A surface that mixes charged, small polar and hydrophobic side chains poses a chemical problem: a binder must cover the nonpolar parts without stranding the polar groups beside them. Such was the site on the target, a winged helix DNA-binding protein from Pseudomonadota, where an 89-residue minibinder lay across several helices and loops. Nothing was measured, and all structures and effects on binding were computed.

Target sequence: MDEIDGPARQITFGALFREPYSHYLGWLYARLQERGFPDIRVAHSAVVRTIDAEKGSRVTTLAERAGMTKQSMAYLVDSLIDLDYLEIVPDPKDKRAKLARLTRRGRKLMATAAALGAEYEALLAGRIGADKMAELRRLLTRVATALPDWKPGE

Starting binder: MKKPYEVIVINGYSFPLAFEFKTKKEAEKFVKDQKEDYDLEEIEIEKLYEVFPEDYDFVEKLTEEVIKKSKDYQIFKAGDRVIILVELK

In silico complex, binder last:
Amino acid sequence: MDEIDGPARQITFGALFREPYSHYLGWLYARLQERGFPDIRVAHSAVVRTIDAEKGSRVTTLAERAGMTKQSMAYLVDSLIDLDYLEIVPDPKDKRAKLARLTRRGRKLMATAAALGAEYEALLAGRIGADKMAELRRLLTRVATALPDWKPGE
Amino acid sequence: MKKPYEVIVINGYSFPLAFEFKTKKEAEKFVKDQKEDYDLEEIEIEKLYEVFPEDYDFVEKLTEEVIKKSKDYQIFKAGDRVIILVELK
Repeated sequence: MDEIDGPARQITFGALFREPYSHYLGWLYARLQERGFPDIRVAHSAVVRTIDAEKGSRVTTLAERAGMTKQSMAYLVDSLIDLDYLEIVPDPKDKRAKLARLTRRGRKLMATAAALGAEYEALLAGRIGADKMAELRRLLTRVATALPDWKPGE
Repeated sequence: MKKPYEVIVINGYSFPLAFEFKTKKEAEKFVKDQKEDYDLEEIEIEKLYEVFPEDYDFVEKLTEEVIKKSKDYQIFKAGDRVIILVELK
């Protein structure tokens, strides 16, 4: 009756979030590279998902939103400036501060990423059914607005 | 080889991000920048299963990738952050 090899390992709840997200991100950035942005890398997603697309953002704000060190975010921002996706402008509210702001190329990148995100969702809908995908989106939206209060260290 | 060094950073349970460098010195500086207020502790690759309990498939895939692509690697922990310095083959 007892299992000799133990019970089969079950996929964890955390892995159910991480693995589809990892696939999505890899797929998205591979497609971005094919569609005119060959120099973009997955690490740049930390900026793409956090930047204020209209006004730009301070590096410290980006780092906070992305949950990474200021130094890591500064590296990514500098990389994107070198690649002409971002530019530095003075913050109009504090001249000693700088904002990283999207260039025209950066705005095209953002628009293409949004379109690819929609394409990926449609691919999933085709695989699991449109009604199932719509319900999944609804439930994930509810989860995102119902997260329990918790922070690391406190 | 334009950038033969990678630093992979995992902030708690976040998605691992790889940062590329031309020189080992630049990569090592970046590793040190990740410590912030914590001590930087070098750990063995096997300890990753203790750092990410019940995330076995993630740890297996991560370690397999690191071993396959590297000439050499070092793994560090600082607080809840894991940092992997990789010299690519």

Each variant was built on, and compared with, the baseline, the leading design at that point.

The first variant, with alanine in place of Leu17, arginine in place of Phe21 and tyrosine in place of Phe58, was expected to be a much weaker binder. The original residues had rested against target Ala43, Tyr75 and Arg18, respectively. The variant could not be placed reliably, so the cause was uncertain, although shortening one hydrophobic side chain and charging another plausibly undermined the binder's second strand.

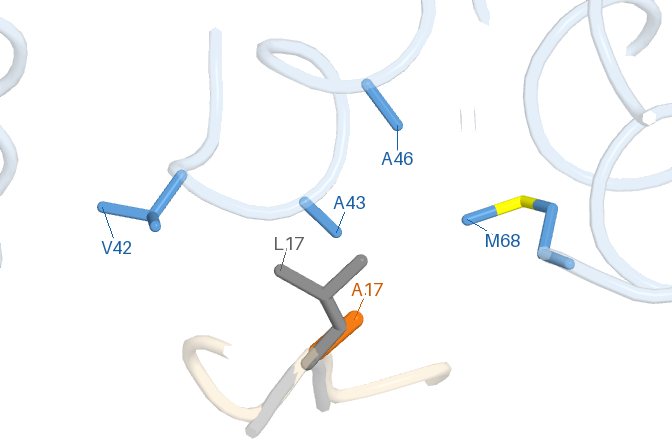
Alanine in place of Leu17, overlaid on the earlier pose near target Val42, Ala43, Ala46 and Met68, with old side chains gray, new ones orange and target residues blue. Here and below, any dashes link polar atoms that lie close in one sampled model; the text counts only contacts that most of the models share.

Leucine in place of Phe19, with serine in place of Glu20, greatly reduced predicted binding. Phe19 had lain against target Ser72, Tyr75 and Leu76, while the backbone of Glu20 hydrogen-bonded to Tyr75. Again no dependable pose emerged. Leucine kept the hydrophobicity but perhaps lacked the flat face needed there.

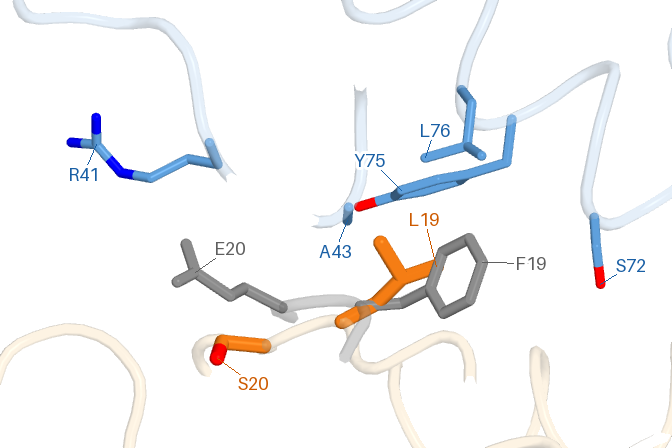
Leucine in place of Phe19 and serine in place of Glu20, near target Arg41, Ser72, Tyr75 and Leu76.

A variant with valine in place of Phe15, glycine in place of Asp33 and lysine in place of Asp57 came out far ahead in the prediction. Valine kept the contact with target Tyr21 and added Ser22. Glycine only grazed target Gln71, which the aspartate had pressed against, and binder Phe30 and Gln34 now engaged that glutamine, perhaps because room had opened. Lys57 made no lasting contact, giving up a salt bridge to target Arg9 but removing a negative charge near target Glu19. The individual contributions could not be separated, and all three mutations entered the baseline.

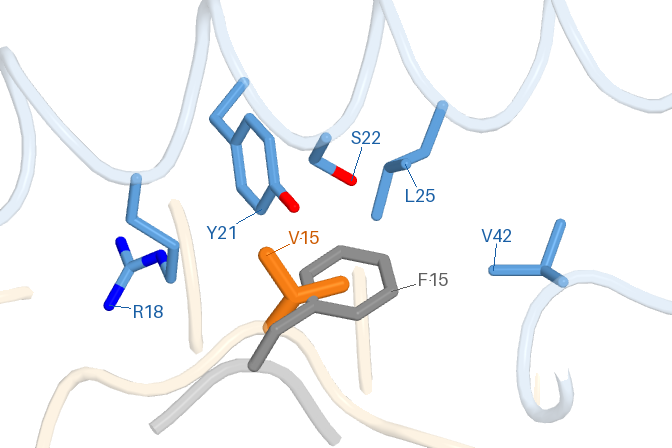
Valine in place of Phe15, near target Arg18, Tyr21, Ser22 and Leu25.

Predicted binding fell sharply with tyrosine in place of Gln34 and aspartate in place of Glu60. Gln34 had hydrogen-bonded to target Gln71 and Ser72; tyrosine kept the Ser72 bond but lost Gln71 and leaned on target Thr69, which binder Glu36 left. Position 60 stayed clear of the target, suggesting that the lost amide mattered more. New contacts from binder Tyr13 did not compensate.

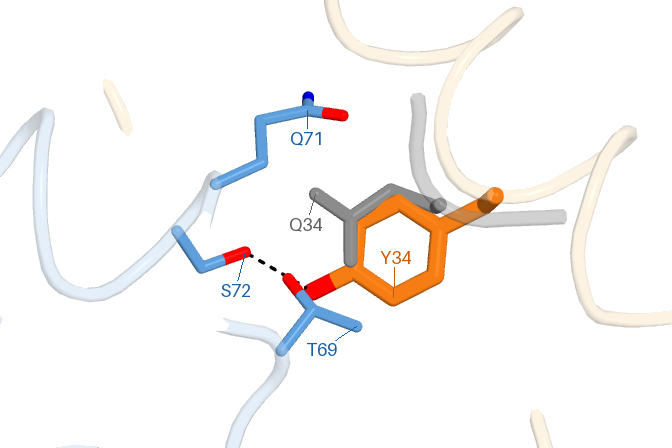
Tyrosine in place of Gln34, near target Thr69, Gln71 and Ser72.

Tryptophan in place of Asp55, alanine in place of Phe58 and arginine in place of Lys61 left the next variant far behind in the prediction. Arg61 preserved the lysine's salt bridge to target Glu19. Around target Arg18, however, tryptophan offered only packing where aspartate had paired with the charge, and alanine scarcely reached the side chain that Phe58 had covered. That arginine probably benefited from both a counterion and a nonpolar neighbour.

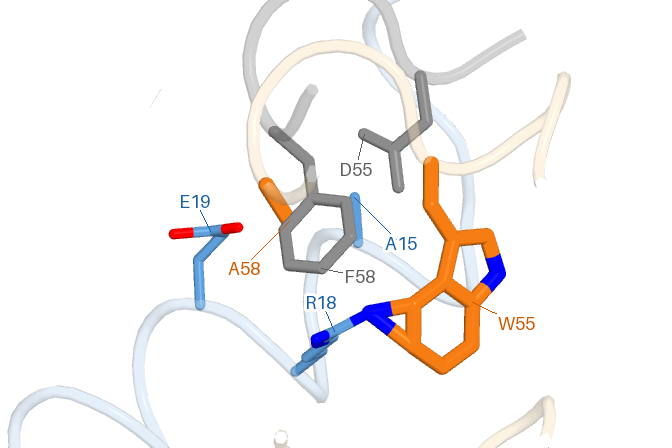
Tryptophan in place of Asp55 and alanine in place of Phe58, near target Ala15, Arg18 and Glu19.

With histidine in place of Tyr13 and tyrosine in place of both Phe19 and Glu60, a much weaker binder was expected. His13 lost the contact with target Gly14, binder Val15 slipped from target Ser22, and position 60 remained uninvolved. Tyr19 kept the phenylalanine's partners and added target Met68, so its contacts did not explain the decline, though burying a hydroxyl may have been costly.

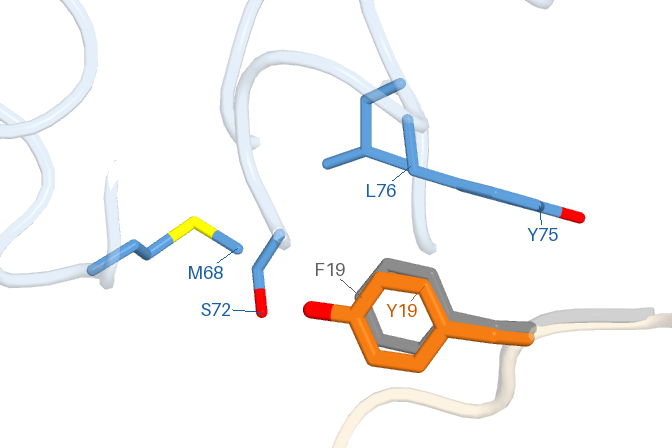
Tyrosine in place of Phe19, near target Met68, Ser72, Tyr75 and Leu76.

Leucine in place of Phe30 and asparagine in place of Gly33 also reduced predicted binding heavily. The ring had spanned target Gln71, Ser72 and Tyr75, whereas leucine reached only Ser72. Asparagine settled against Gln71, and binder Gln34 switched its hydrogen bond from there to target Thr69. Lost aromatic surface and renewed crowding at position 33 were both plausible causes.

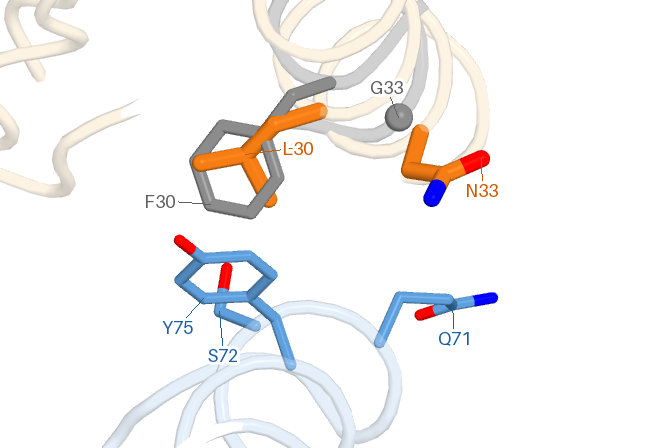
Leucine in place of Phe30 and asparagine in place of Gly33, near target Gln71, Ser72 and Tyr75.

The variant carrying tyrosine in place of Glu20 and aspartate in place of Phe58 came out far behind in the prediction. The backbone hydrogen bond to target Tyr75 survived, being independent of the side chain, but the glutamate's salt bridge to target Arg41 vanished. Asp58 lost hold of target Arg18, suggesting that an opposite charge could not substitute for the ring's packing.

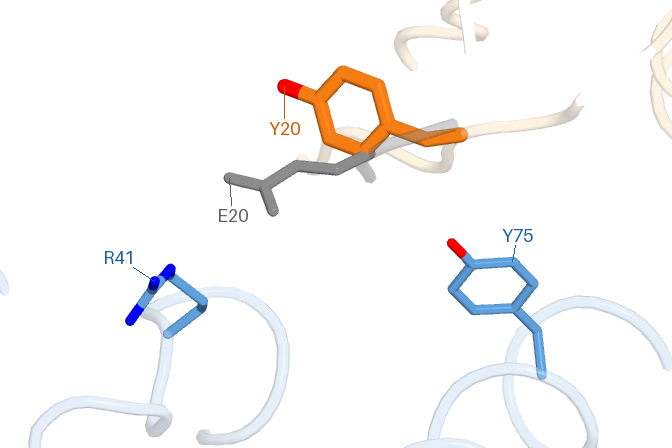
Tyrosine in place of Glu20, near target Arg41 and Tyr75.

Predicted binding was greatly reduced by histidine in place of Phe19, glutamine in place of Lys29 and asparagine in place of Phe30. Lys29 had merely brushed target Gln71, but both phenylalanines had met target Ser72 and Tyr75. With no trustworthy pose to inspect, the likeliest explanation was that polar side chains could not reproduce this hydrophobic cluster.

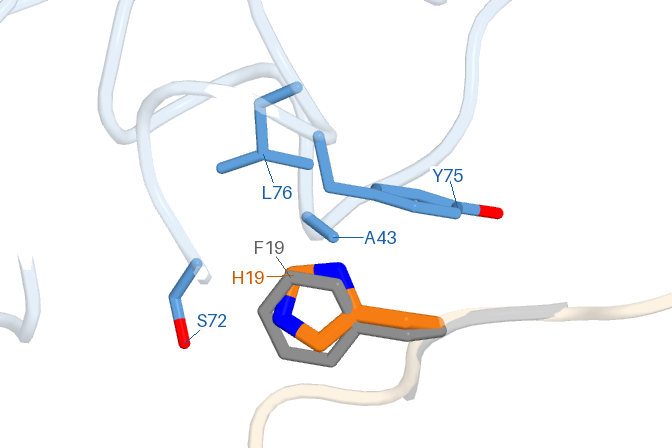
Histidine in place of Phe19, overlaid on the earlier pose near target Ser72, Tyr75 and Leu76.

Phenylalanine in place of Tyr13, aspartate in place of Lys47 and alanine in place of Thr63 left predicted binding essentially unchanged. Phe13 touched target Ala15 and Arg18 as well as the tyrosine's partner, Gly14, while the other positions stayed off the interface. The hydroxyl had no steady target partner in this baseline, which may have made it dispensable. The mutations were not retained.

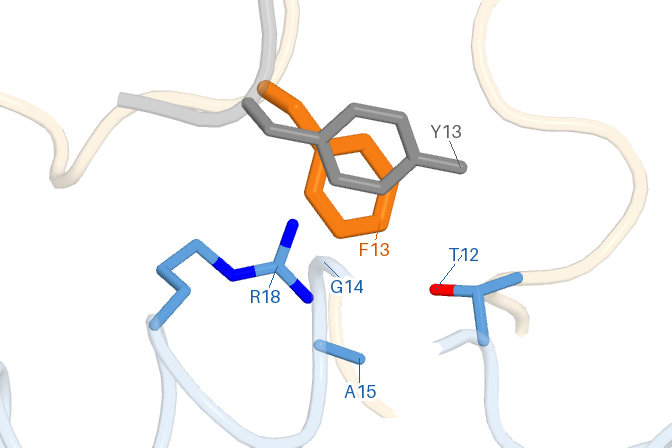
Phenylalanine in place of Tyr13, near target Thr12, Gly14, Ala15 and Arg18.

Glutamate in place of Phe19, together with threonine in place of Phe30, was expected to give a far weaker binder. The model found no convincing arrangement for the complex. Both rings against target Tyr75 were gone, and a carboxylate presumably suited the nonpolar surface by target Leu76 poorly.

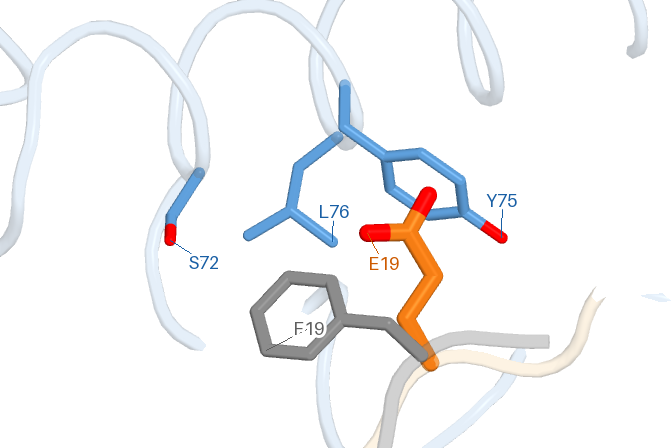
Glutamate in place of Phe19, overlaid on the earlier pose near target Ser72, Tyr75 and Leu76.

Glutamine in place of both Val9 and Asn11 improved predicted binding. Val9 had not engaged the target, but the longer, polar Gln9 hydrogen-bonded to target Ser72; Gln11 gave up a faint contact with target Gly67. Elsewhere, binder Tyr13 gained a hydrogen bond to target Thr12 and contact with Ala15, and binder Glu20 settled against target Arg41, although binder Glu36 left target Thr69. The Ser72 bond was a plausible but unisolated contributor. Both glutamines joined the baseline.

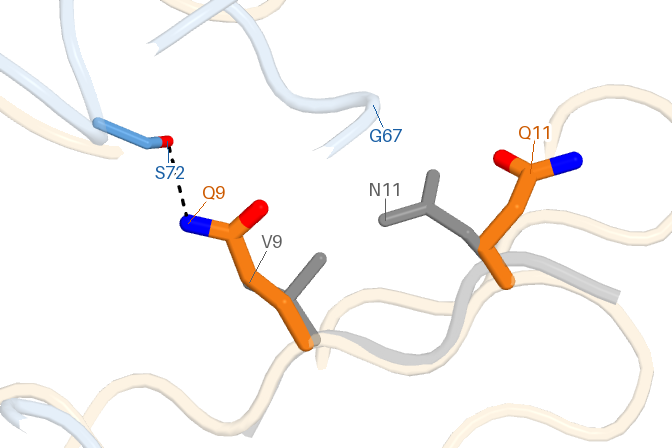
Glutamine in place of Val9 and Asn11, near target Gly67 and Ser72.

With leucine in place of Tyr38 and threonine in place of Ile83, the design came out behind in the prediction. Leucine lost the tyrosine's contact with target Thr69. Position 83 lay off the interface, yet contacts with target Arg41, Val42 and Gln71 also lapsed, and binder Asp55 approached the like-charged target Glu19. Either mutation may have shifted how the binder sat.

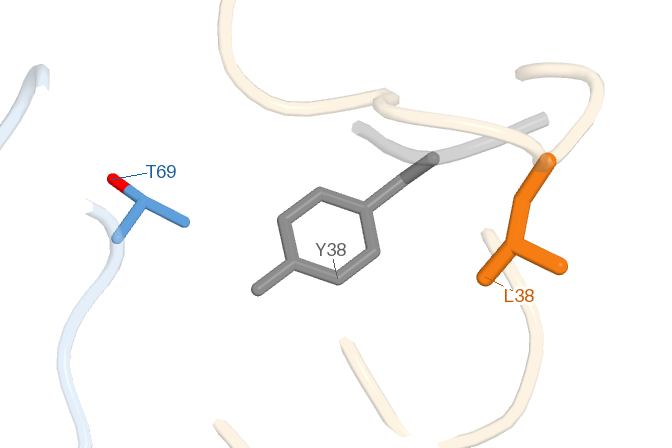
Leucine in place of Tyr38, near target Thr69.

Phenylalanine in place of Tyr13, now with glutamine in place of Lys77, reduced predicted binding. In this baseline the tyrosine hydrogen-bonded to target Thr12 and lay over Gly14 and Ala15, whereas phenylalanine only skimmed Thr12 and Arg18. Binder Tyr56 also left target Arg9. Position 77 had no target partner before or after.

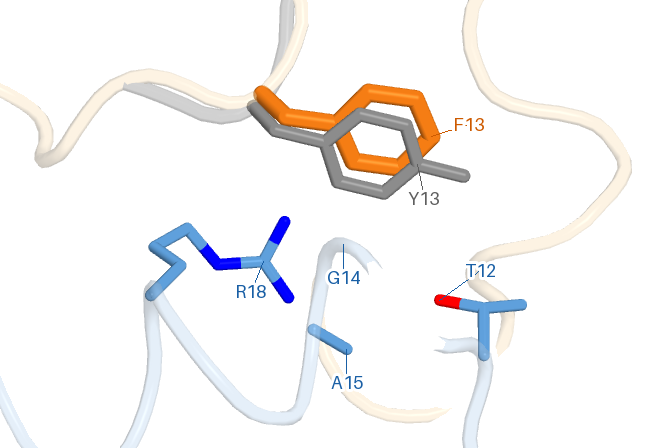
Phenylalanine in place of Tyr13, beside target Thr12, Gly14, Ala15 and Arg18.

A weaker binder was likewise expected from phenylalanine in place of Tyr13 with aspartate in place of Glu54. Phe13 retained only target Gly14, and either acid at position 54 just grazed target Thr12. Together with the earlier neutral result, these two variants suggested that the hydroxyl mattered once it had a hydrogen-bonding partner.

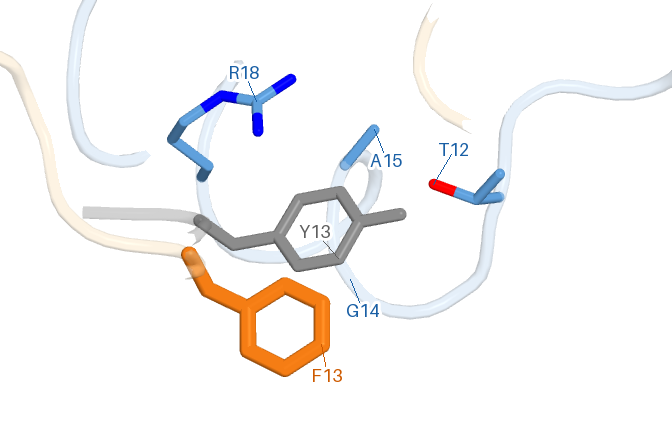
Phenylalanine in place of Tyr13, shown with target Thr12, Gly14, Ala15 and Arg18.

Glutamate in place of Asp37 and aspartate in place of Glu54 came out about level in the prediction. Both mutations preserved charge, and the contacts with target Thr69 and, faintly, Thr12 persisted. The baseline was kept.

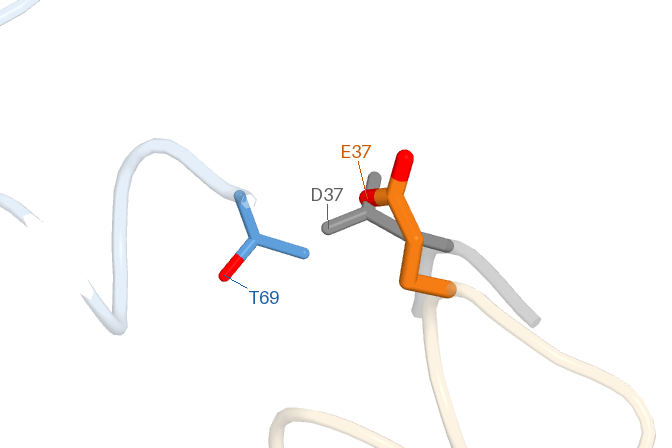
Glutamate in place of Asp37, near target Thr69.

The best design therefore carried Gln9, Gln11, Val15, Gly33 and Lys57. Its interface was modelled with confidence, and it was expected to be a much stronger binder than the starting design.

Final binder: MKKPYEVIQIQGYSVPLAFEFKTKKEAEKFVKGQKEDYDLEEIEIEKLYEVFPEDYKFVEKLTEEVIKKSKDYQIFKAGDRVIILVELK

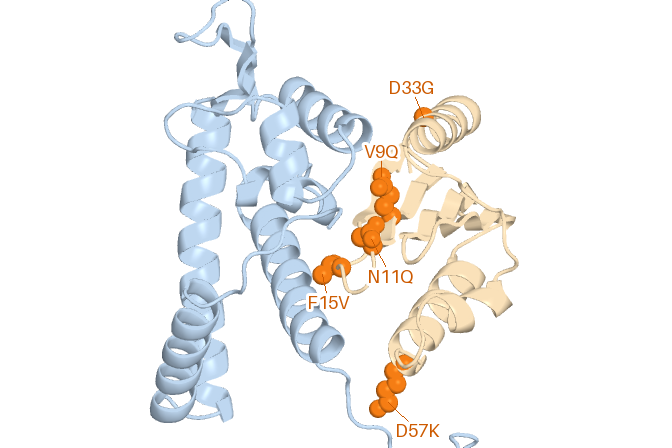
The final complex, with the target pale blue, the binder pale orange and side chains that differ from the start as orange spheres.

Although mutations were always tested in combination, the predictions favored a consistent chemistry. At its centre were binder phenylalanines 19, 21 and 30 around target Tyr75, flanked by Leu17 against target Val42 and Ala43 and a compact Val15 against target Tyr21, Ser22 and Leu25. Target Gln71 and Ser72 were best served by binder amides at positions 9 and 34, with glycine at 33. Target Arg41 and Arg18 suited the binder acids Glu20 and Asp55, with Phe58 covering Arg18, while binder tyrosines 13 and 38 met target Thr12 and Thr69. The predictions argued against shrinking the central rings or making them polar, trading salt bridges for aromatic bulk, crowding target Gln71, and removing a hydroxyl that already had a partner.